Mutating a nanobody against a RelE/ParE family toxin

A tyrosine on a strand near the N terminus, with helices close by, distinguishes the site considered here. The target was a type II toxin-antitoxin system RelE/ParE family toxin from Rothia nasimurium, and the binder was a 122-residue nanobody.

Target sequence: MSASSWSLIYDKDCIKALKKLDKPTRRRIMDALDWLASSPTPQAHCKALTGEFTGLWRYRIGNYRVILDLDQGELIIIALNAGHRSKIYR

Starting nanobody: QVQLQESGGGLVQAGGSLRLSCAASGTDFIPLSMGWYRQAPGKERELVAGILFDGDTNYADSVKGRFTISRDNAKNTVYLQMNSLKPEDTAVYYCAVPRTYGSLLRADIRYWGQGTQVTVSS

Predicted starting complex, target first:
């Protein structure tokens, strides 16, 4: 319970987006998400989204953004999409 | 719920080969990394090989050059080709999906397979 870390899974769209990035950038994003999953409160490091994305979260990694679903009941982070800040909402 | 099913184990003579398979089912996501662990009687589970979705691999020193991990993302299946088998390779082999991308190397595993016995006779 108190020692639990979050599980991290990636949606197919997120995997496609990561494959388009160069390897150093892809690894930086994956490392940052691993760090986030080791946090007891990932929400504290993310921005809650509104509008049509209400219920989802955004995690900032330099010029990149990852759209997340944070399942507090299962302690699962689902990485739904990733991209440059200018393209992430497309 | 993810289910991991190993196959391909068995009895083989030293110097022989086996090919293990692990199919992931019951999910609509692709594991970013998958790996193989093994456990000999009386020993701790140890990482044998790991593979990322983009093809990067790692191996235990004891199997480098003899074992090859590969994956077929369309089938959500990971393979372990084991060549030049030695009696020391005798163990139960487990497919594993780690909790996070980096946790495979730390044995921090969310899903374990049931295991498949590999026995190498001299």
């Amino acid at each position: 319970m108190s020692a639990s870390s979050w599980s991290l899974i990636y949606d197919k769209d997120c995997i496609k987006a990561l494959k388009k990035l160069d390897k150093p950038t892809r690894r930086r994003i994956m490392d940052a998400l691993d760090w986030l999953a080791s946090s007891p409160t990932p929400q504290a490091h993310c921005k809650a989204l509104t509008g049509e994305f209400t219920g989802l979260w955004r995690y900032r990694i330099g010029n990149y953004r990852v759209i997340l679903d944070l399942d507090q009941g299962e302690l699962i982070i689902i990485a739904l999409n990733a991209g440059h800040r200018s393209k992430i909402y497309r | 719920q993810v289910q991991l099913q190993e196959s391909g184990g068995g009895l083989v003579q030293a110097g022989g080969s086996l090919r293990l398979s692990c199919a992931a089912s019951g999910t609509d996501f692709i594991p970013l990394s998958m790996g193989w662990y093994r456990q000999a009687p009386g020993k701790e589970r140890e990482l044998v090989a790991g593979i990322l979705f983009d093809g990067d691999t790692n191996y235990a020193d004891s199997v480098k050059g003899r074992f090859t991990i590969s994956r077929d993302n369309a089938k959500n299946t990971v393979y372990l080709q084991m060549n030049s088998l030695k009696p020391e390779d005798t163990a139960v082999y487990y497919c594993a999906v780690p909790r996070t991308y980096g946790s495979l190397l730390r044995a921090d595993i969310r899903y374990w397979g049931q295991g498949t016995q590999v026995t190498v006779s001299s």

All structures were predicted, and every verdict on binding was computed from them rather than measured. Numbering runs sequentially along each chain, without an antibody scheme. Mutations always refer to the binder, and each variant was made from and compared with the reference, the best design up to that point. The first reference was the starting nanobody, which could not be placed on the target with confidence.

1. Here L32F/G102Y was examined, enlarging Leu32 in CDR1 and Gly102 in CDR3, neither of which had reliable contacts. Predicted binding was diminished. The variant also lacked a dependable pose, so no contact could explain the decline, and it was discarded.

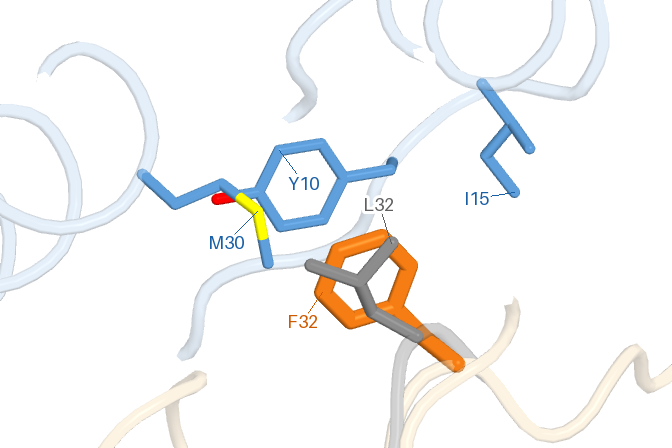
L32F near target Tyr10, Ile15 and Met30, with the old side chain gray, the new one orange and target residues blue. These views use one predicted model apiece and draw its polar contacts as dashes; some don't hold up in repeat predictions, and the text doesn't count them.

2. The next change, L32W, put the largest aromatic side chain in place of the same leucine, whose partners were still unknown. The computed verdict was destabilizing for binding. Placement remained uncertain, and extra bulk at position 32 had again brought no benefit.

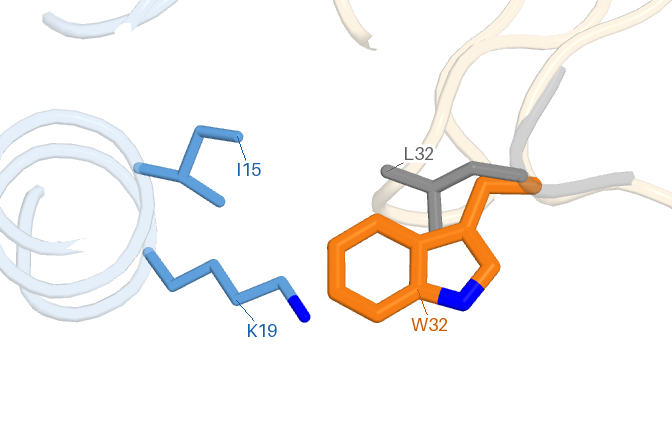
L32W near target Ile15 and Lys19, with the old binder laid onto the new pose.

3. T100L/G102D added a hydrophobic side chain and a negative charge to CDR3, where Thr100 and Gly102 had no established partners. When the pair was introduced, the predicted complex was weaker. No trustworthy pose emerged to suggest why, and the starting design remained the reference.

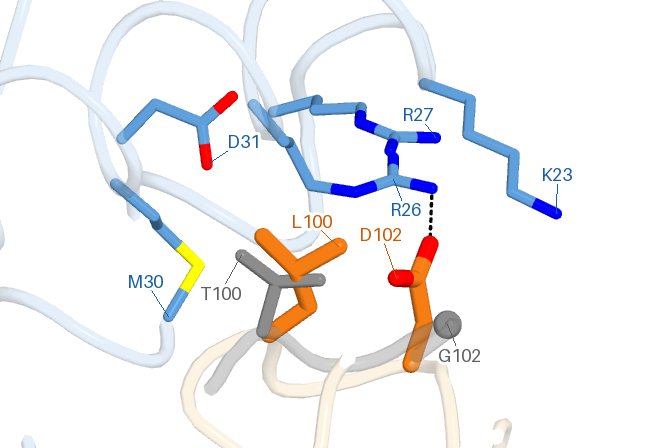
T100L/G102D near target Lys23, Arg26, Arg27, Met30 and Asp31, with the old binder laid onto the new pose.

4. L32P replaced the still unplaced Leu32 with proline. This variant was predicted to bind far more tightly than the reference. A credible pose appeared, with Pro32 against target Tyr10. Proline is compact and restricts the backbone, so it may have shaped CDR1 to fit the target's strand in a way that leucine, phenylalanine and tryptophan did not. L32P was carried forward.

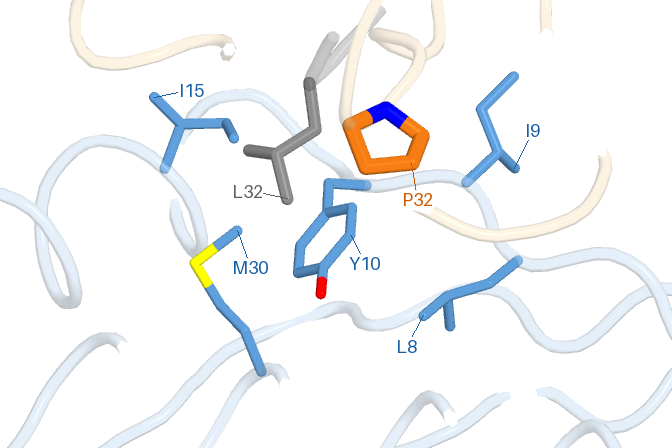
L32P with target Leu8, Ile9, Tyr10, Ile15 and Met30.

5. P31A/F53T altered Pro31 in CDR1, which grazed target Ile9, and Phe53 in CDR2, which lay against target Ile15, Leu18, Lys19, Arg26 and Met30. The pair strongly disfavored predicted binding. The pose became unreliable. A small, polar threonine probably covered this largely hydrophobic helical patch poorly, although a loop loosened by Ala31 could also have contributed.

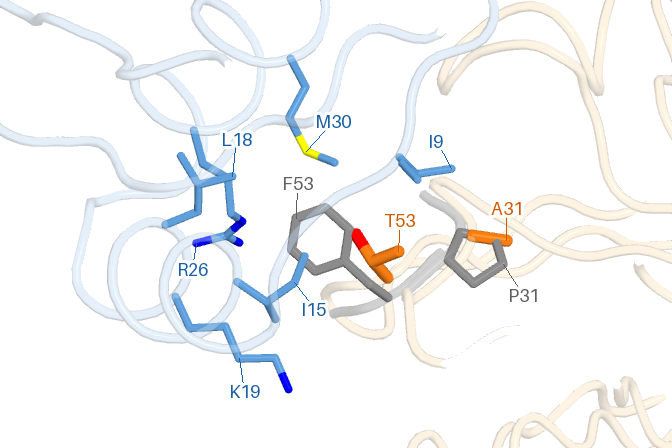
P31A/F53T with target Ile9, Ile15, Leu18, Lys19, Arg26 and Met30.

6. Here F29D/G102P was examined. Phe29 in CDR1 rested on target Ile9, Tyr10, Asp11 and Ile78, while the backbone of Gly102 hydrogen-bonded to target Asp34. Predicted binding was greatly diminished, and no secure pose remained. Either mutation could have been responsible: Asp29 would bring a negative charge close to Asp11, and proline has no backbone NH to donate to Asp34.

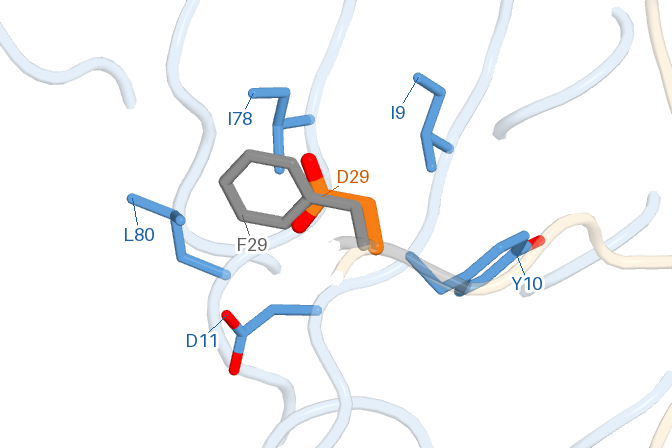
F29D with target Ile9, Tyr10, Asp11, Ile78 and Leu80.

7. F53M/Y101N exchanged two aromatic residues. Phe53 covered the helical patch, and Tyr101 in CDR3 touched target Met30, Asp31 and Asp34, hydrogen-bonding to Asp31 and, through its backbone, to Asp34. The computed verdict was stabilizing. Met53 kept most of the patch, giving up Lys19 and reaching Tyr10. Asn101 retained the backbone bond and added hydrogen bonds to target Tyr10, Asp34 and the Met30 backbone. Binder Pro32 gained contact with target Leu8, while Thr100 lost a bond to Asp34. The short amide seemed well suited to linking strand and helix, and both mutations entered the reference.

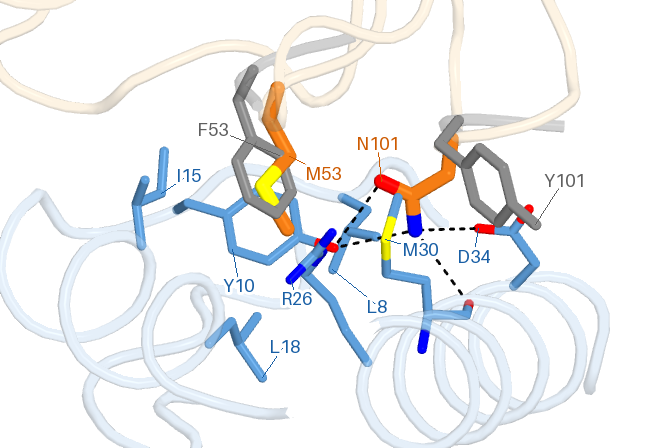
F53M/Y101N with target Leu8, Tyr10, Ile15, Leu18, Arg26, Met30 and Asp34.

8. N101Y restored tyrosine in place of the asparagine that bonded to target Tyr10, Met30 and Asp34. With this single mutation, the modelled complex was far weaker. Tyr101 touched Met30 and Asp34 but kept only the backbone bond to Asp34. Although binder Thr100 regained its bond, Pro32 lost target Leu8 and Met53 lost Leu18. This isolated the value of Asn101 and suggested that the larger ring both removed polar links and unsettled nearby packing.

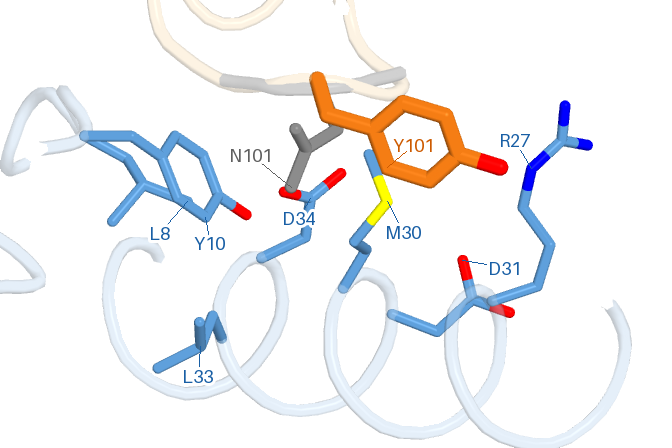
N101Y with target Leu8, Tyr10, Met30, Asp31 and Asp34.

9. F29K/N101Y combined that replacement of the hydrogen-bonding Asn101 with lysine at Phe29, which contacted target Ile9, Tyr10, Asp11 and Ile78. The variant was expected to bind far less tightly than the reference. Lys29 formed a salt bridge with Asp11 and kept Ile9 and Ile78, while Tyr101 bonded to target Asp31 but missed Tyr10. Because N101Y was very costly alone, the result said little about the lysine.

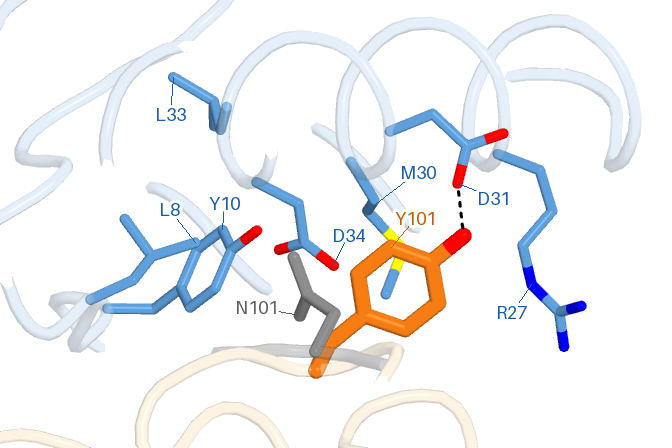
N101Y with target Tyr10, Arg27, Met30, Asp31 and Asp34.

10. P32L/N101Y returned two positions to their starting residues, removing Pro32 from target Leu8 and Tyr10, and Asn101 from Tyr10, Met30 and Asp34. This strongly disfavored predicted binding. The binder could no longer be placed reliably. Since N101Y alone had retained a pose, the comparison supported a role for Pro32 in organizing the interface.

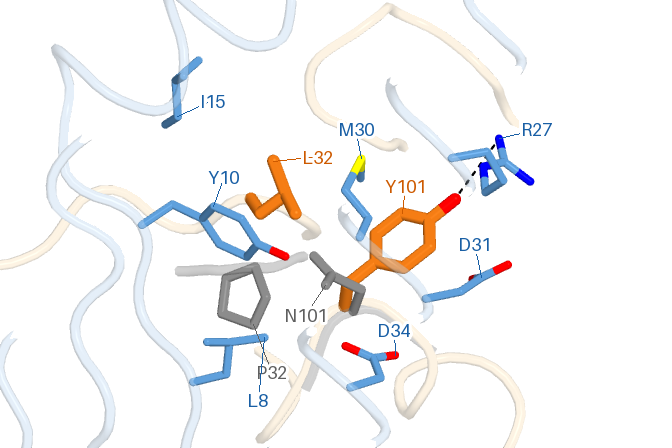
P32L/N101Y with target Leu8, Tyr10, Ile15, Met30 and Asp34.

11. Here N101Y/G102K was examined, changing Asn101, with its three hydrogen-bond partners, and Gly102, whose backbone bonded to target Asp34. Predicted binding was greatly diminished. Lys102 preserved that bond and formed a salt bridge with target Asp31, to which Tyr101 also bonded. The added charge pair apparently could not make up for the missing asparagine network.

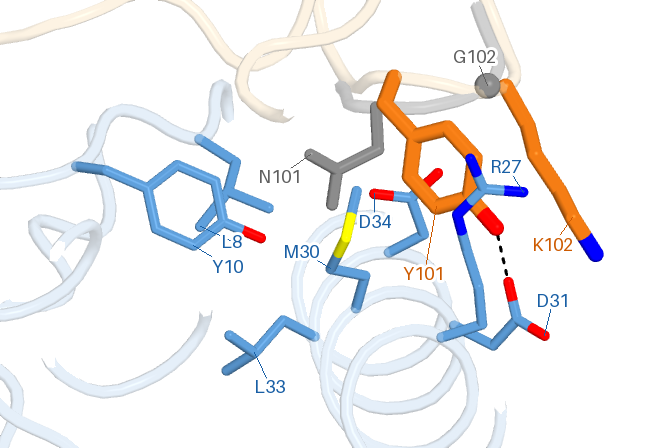
N101Y/G102K with target Tyr10, Arg27, Met30, Asp31 and Asp34.

12. P31F/N101Y replaced Pro31, by now without a persistent target contact, along with the Asn101 that linked target Tyr10 to Met30 and Asp34. The computed verdict was destabilizing. Phe31 settled against target Ile9, Tyr101 bonded to Asp31 without reaching Tyr10, and Thr100 bonded to Asp34. The decline was smaller than for N101Y alone, suggesting that the new hydrophobic contact helped, but the reference stood.

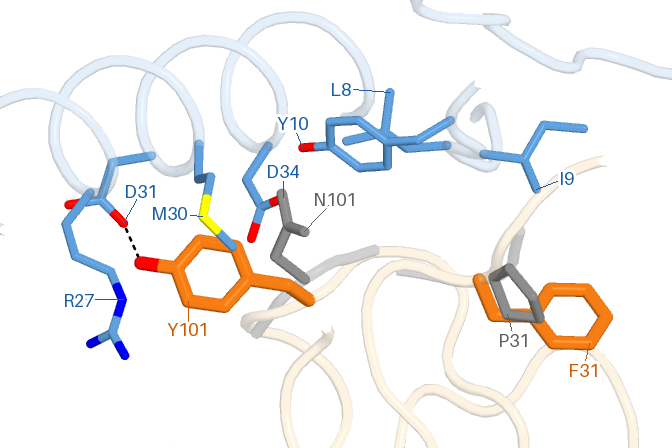
P31F/N101Y with target Ile9, Tyr10, Met30, Asp31 and Asp34.

13. F29R/I30Y changed neighbors in CDR1. Phe29 lay on target Ile9, Tyr10, Asp11 and Ile78, while Ile30 touched Lys12 and Ile15 and made a backbone-to-backbone hydrogen bond with Tyr10. When the pair was introduced, the predicted complex was far weaker. Arg29 found no lasting partner, and Tyr30 kept only the backbone bond. Binder Pro32 lost Leu8, Met53 lost Leu18, and Arg99 lost its bond to the target Trp6 backbone. The bulky pair may have disturbed the seating of the whole binder, though neither mutation was tested alone.

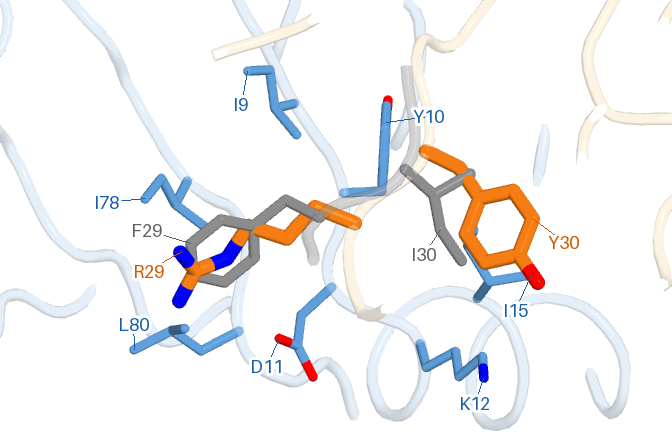
F29R/I30Y with target Ile9, Tyr10, Asp11, Lys12, Ile15 and Ile78.

14. R99N/G102D altered CDR3. Arg99 stretched along target Ser5, Trp6 and Ser7, bonded to the backbones of Trp6 and Ala37, and paired its own backbone with that of Leu8; Gly102 bonded to Asp34. The variant was predicted to bind far less tightly. Asn99 kept the Leu8 pairing and bonded to Ser7 but lost the other contacts. Asp102 retained the backbone bond and formed a salt bridge with target Arg27, yet sat close to the acidic Asp31 and Asp34. Shorter reach and charge repulsion were both plausible causes.

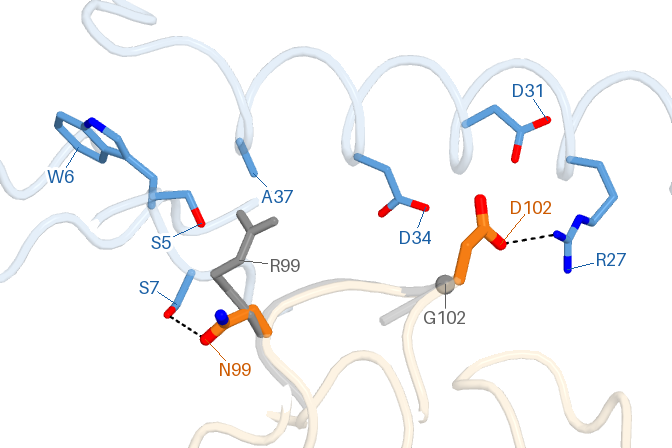
R99N/G102D with target Ser5, Trp6, Ser7, Arg27, Asp31, Asp34 and Ala37.

15. F29S/D56Q replaced Phe29, on the target strand around Ile9, and Asp56 in CDR2, which formed salt bridges with target Lys23 and Arg27. The pair strongly disfavored computed binding, and the pose became uncertain. Serine offers little surface for packing and glutamine carries no charge, so two anchors were probably weakened together, in unknown proportion.

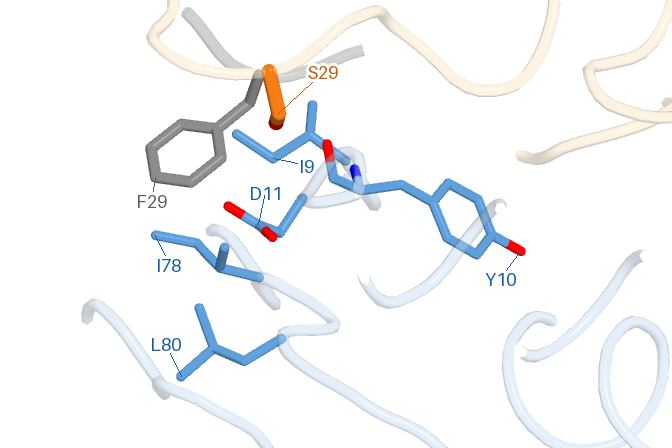
F29S with target Ile9, Tyr10, Asp11 and Ile78, the variant laid onto the earlier design's pose.

16. Here F29K/P31F was examined, changing Phe29, which touched target Ile9, Tyr10, Asp11 and Ile78, and Pro31, which had no consistent partner. Predicted binding was enhanced. Lys29 lay along Ile9, Tyr10 and Ile78 and formed a salt bridge with Asp11, while Phe31 rested on Ile9. Lysine's hydrocarbon stem could apparently stand in for the ring while its tip paired with the acid. Variant 12 had pointed to a benefit from Phe31, but the lysine's share was unresolved. Both were carried forward.

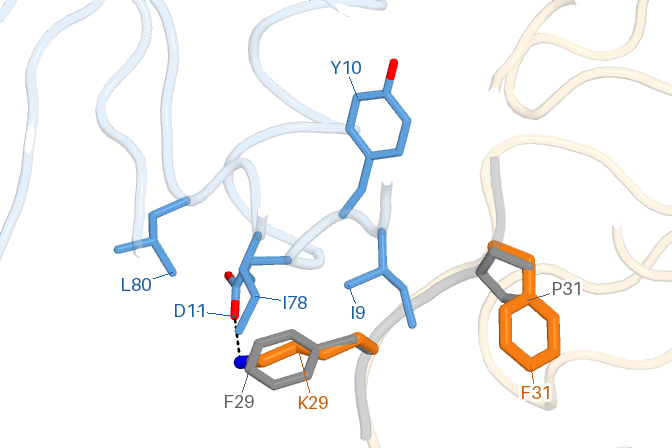
F29K/P31F with target Ile9, Tyr10, Asp11, Ile78 and Leu80.

17. F31Y/N101H added a hydroxyl to Phe31, which rested on target Ile9, and substituted histidine for the Asn101 bonded to Tyr10, Met30 and Asp34. The computed verdict was destabilizing. Both new residues reproduced the old contacts, so these did not explain the decline. Binder Arg99, however, lost its packing on target Trp6 and its bond to the Ala37 backbone, perhaps through a small shift of CDR3. The reference was retained.

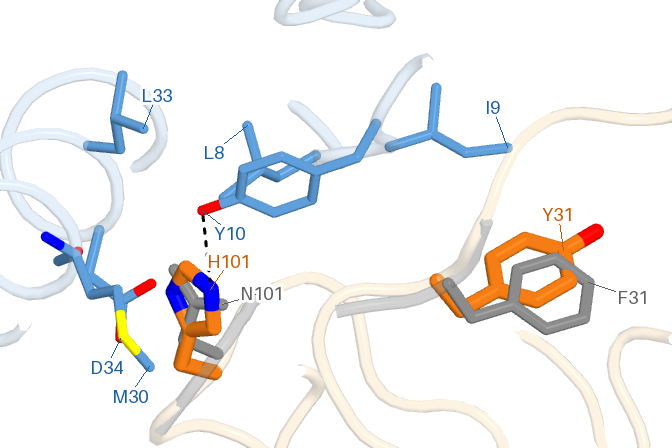
F31Y/N101H with target Leu8, Ile9, Tyr10, Met30 and Asp34.

The best design was therefore variant 16, carrying F29K/P31F/L32P/F53M/Y101N. It had a confidently modelled interface and was predicted to bind far better than the start.

Final nanobody: QVQLQESGGGLVQAGGSLRLSCAASGTDKIFPSMGWYRQAPGKERELVAGILMDGDTNYADSVKGRFTISRDNAKNTVYLQMNSLKPEDTAVYYCAVPRTNGSLLRADIRYWGQGTQVTVSS

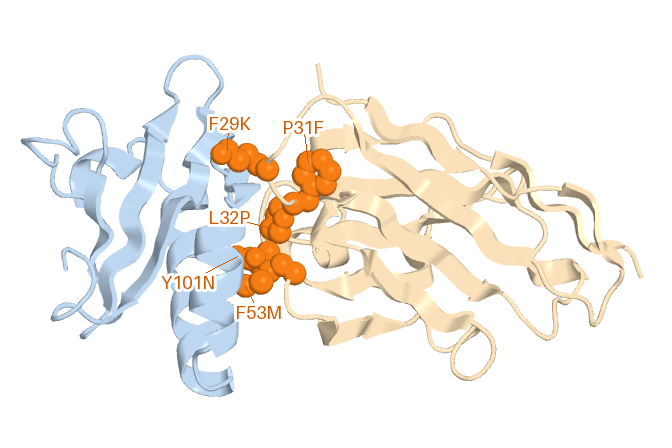
The whole final complex, with the target pale blue, the binder pale orange and the side chains that differ from the start as orange spheres.

The predictions favored a binder that surrounded target Tyr10 and gripped both its strand and the adjacent helices. The clearest preferences were proline at binder position 32, against Leu8 and Tyr10, and asparagine at 101, linking Tyr10 to Met30 and Asp34. Along the strand, the favored design had a long side chain at 29, with lysine reaching Asp11, isoleucine at 30, phenylalanine at 31 over Ile9, and arginine at 99 extending to Trp6 and Ala37. On the helices, it had a sizeable hydrophobic residue at 53, aspartates at 54 and 56 facing the basic Lys23, Arg26 and Arg27, and glycine at 102 with its backbone bonded to Asp34.

The predictions argued most directly against leucine or large aromatics at 32 and tyrosine at 101. Paired mutations gave more tentative warnings against small or acidic residues at 29, arginine at 29 with tyrosine at 30, threonine at 53, loss of charge at 56, a shorter residue at 99, and proline or aspartate at 102. An added salt bridge did not rescue any variant that gave up the central hydrogen bonds.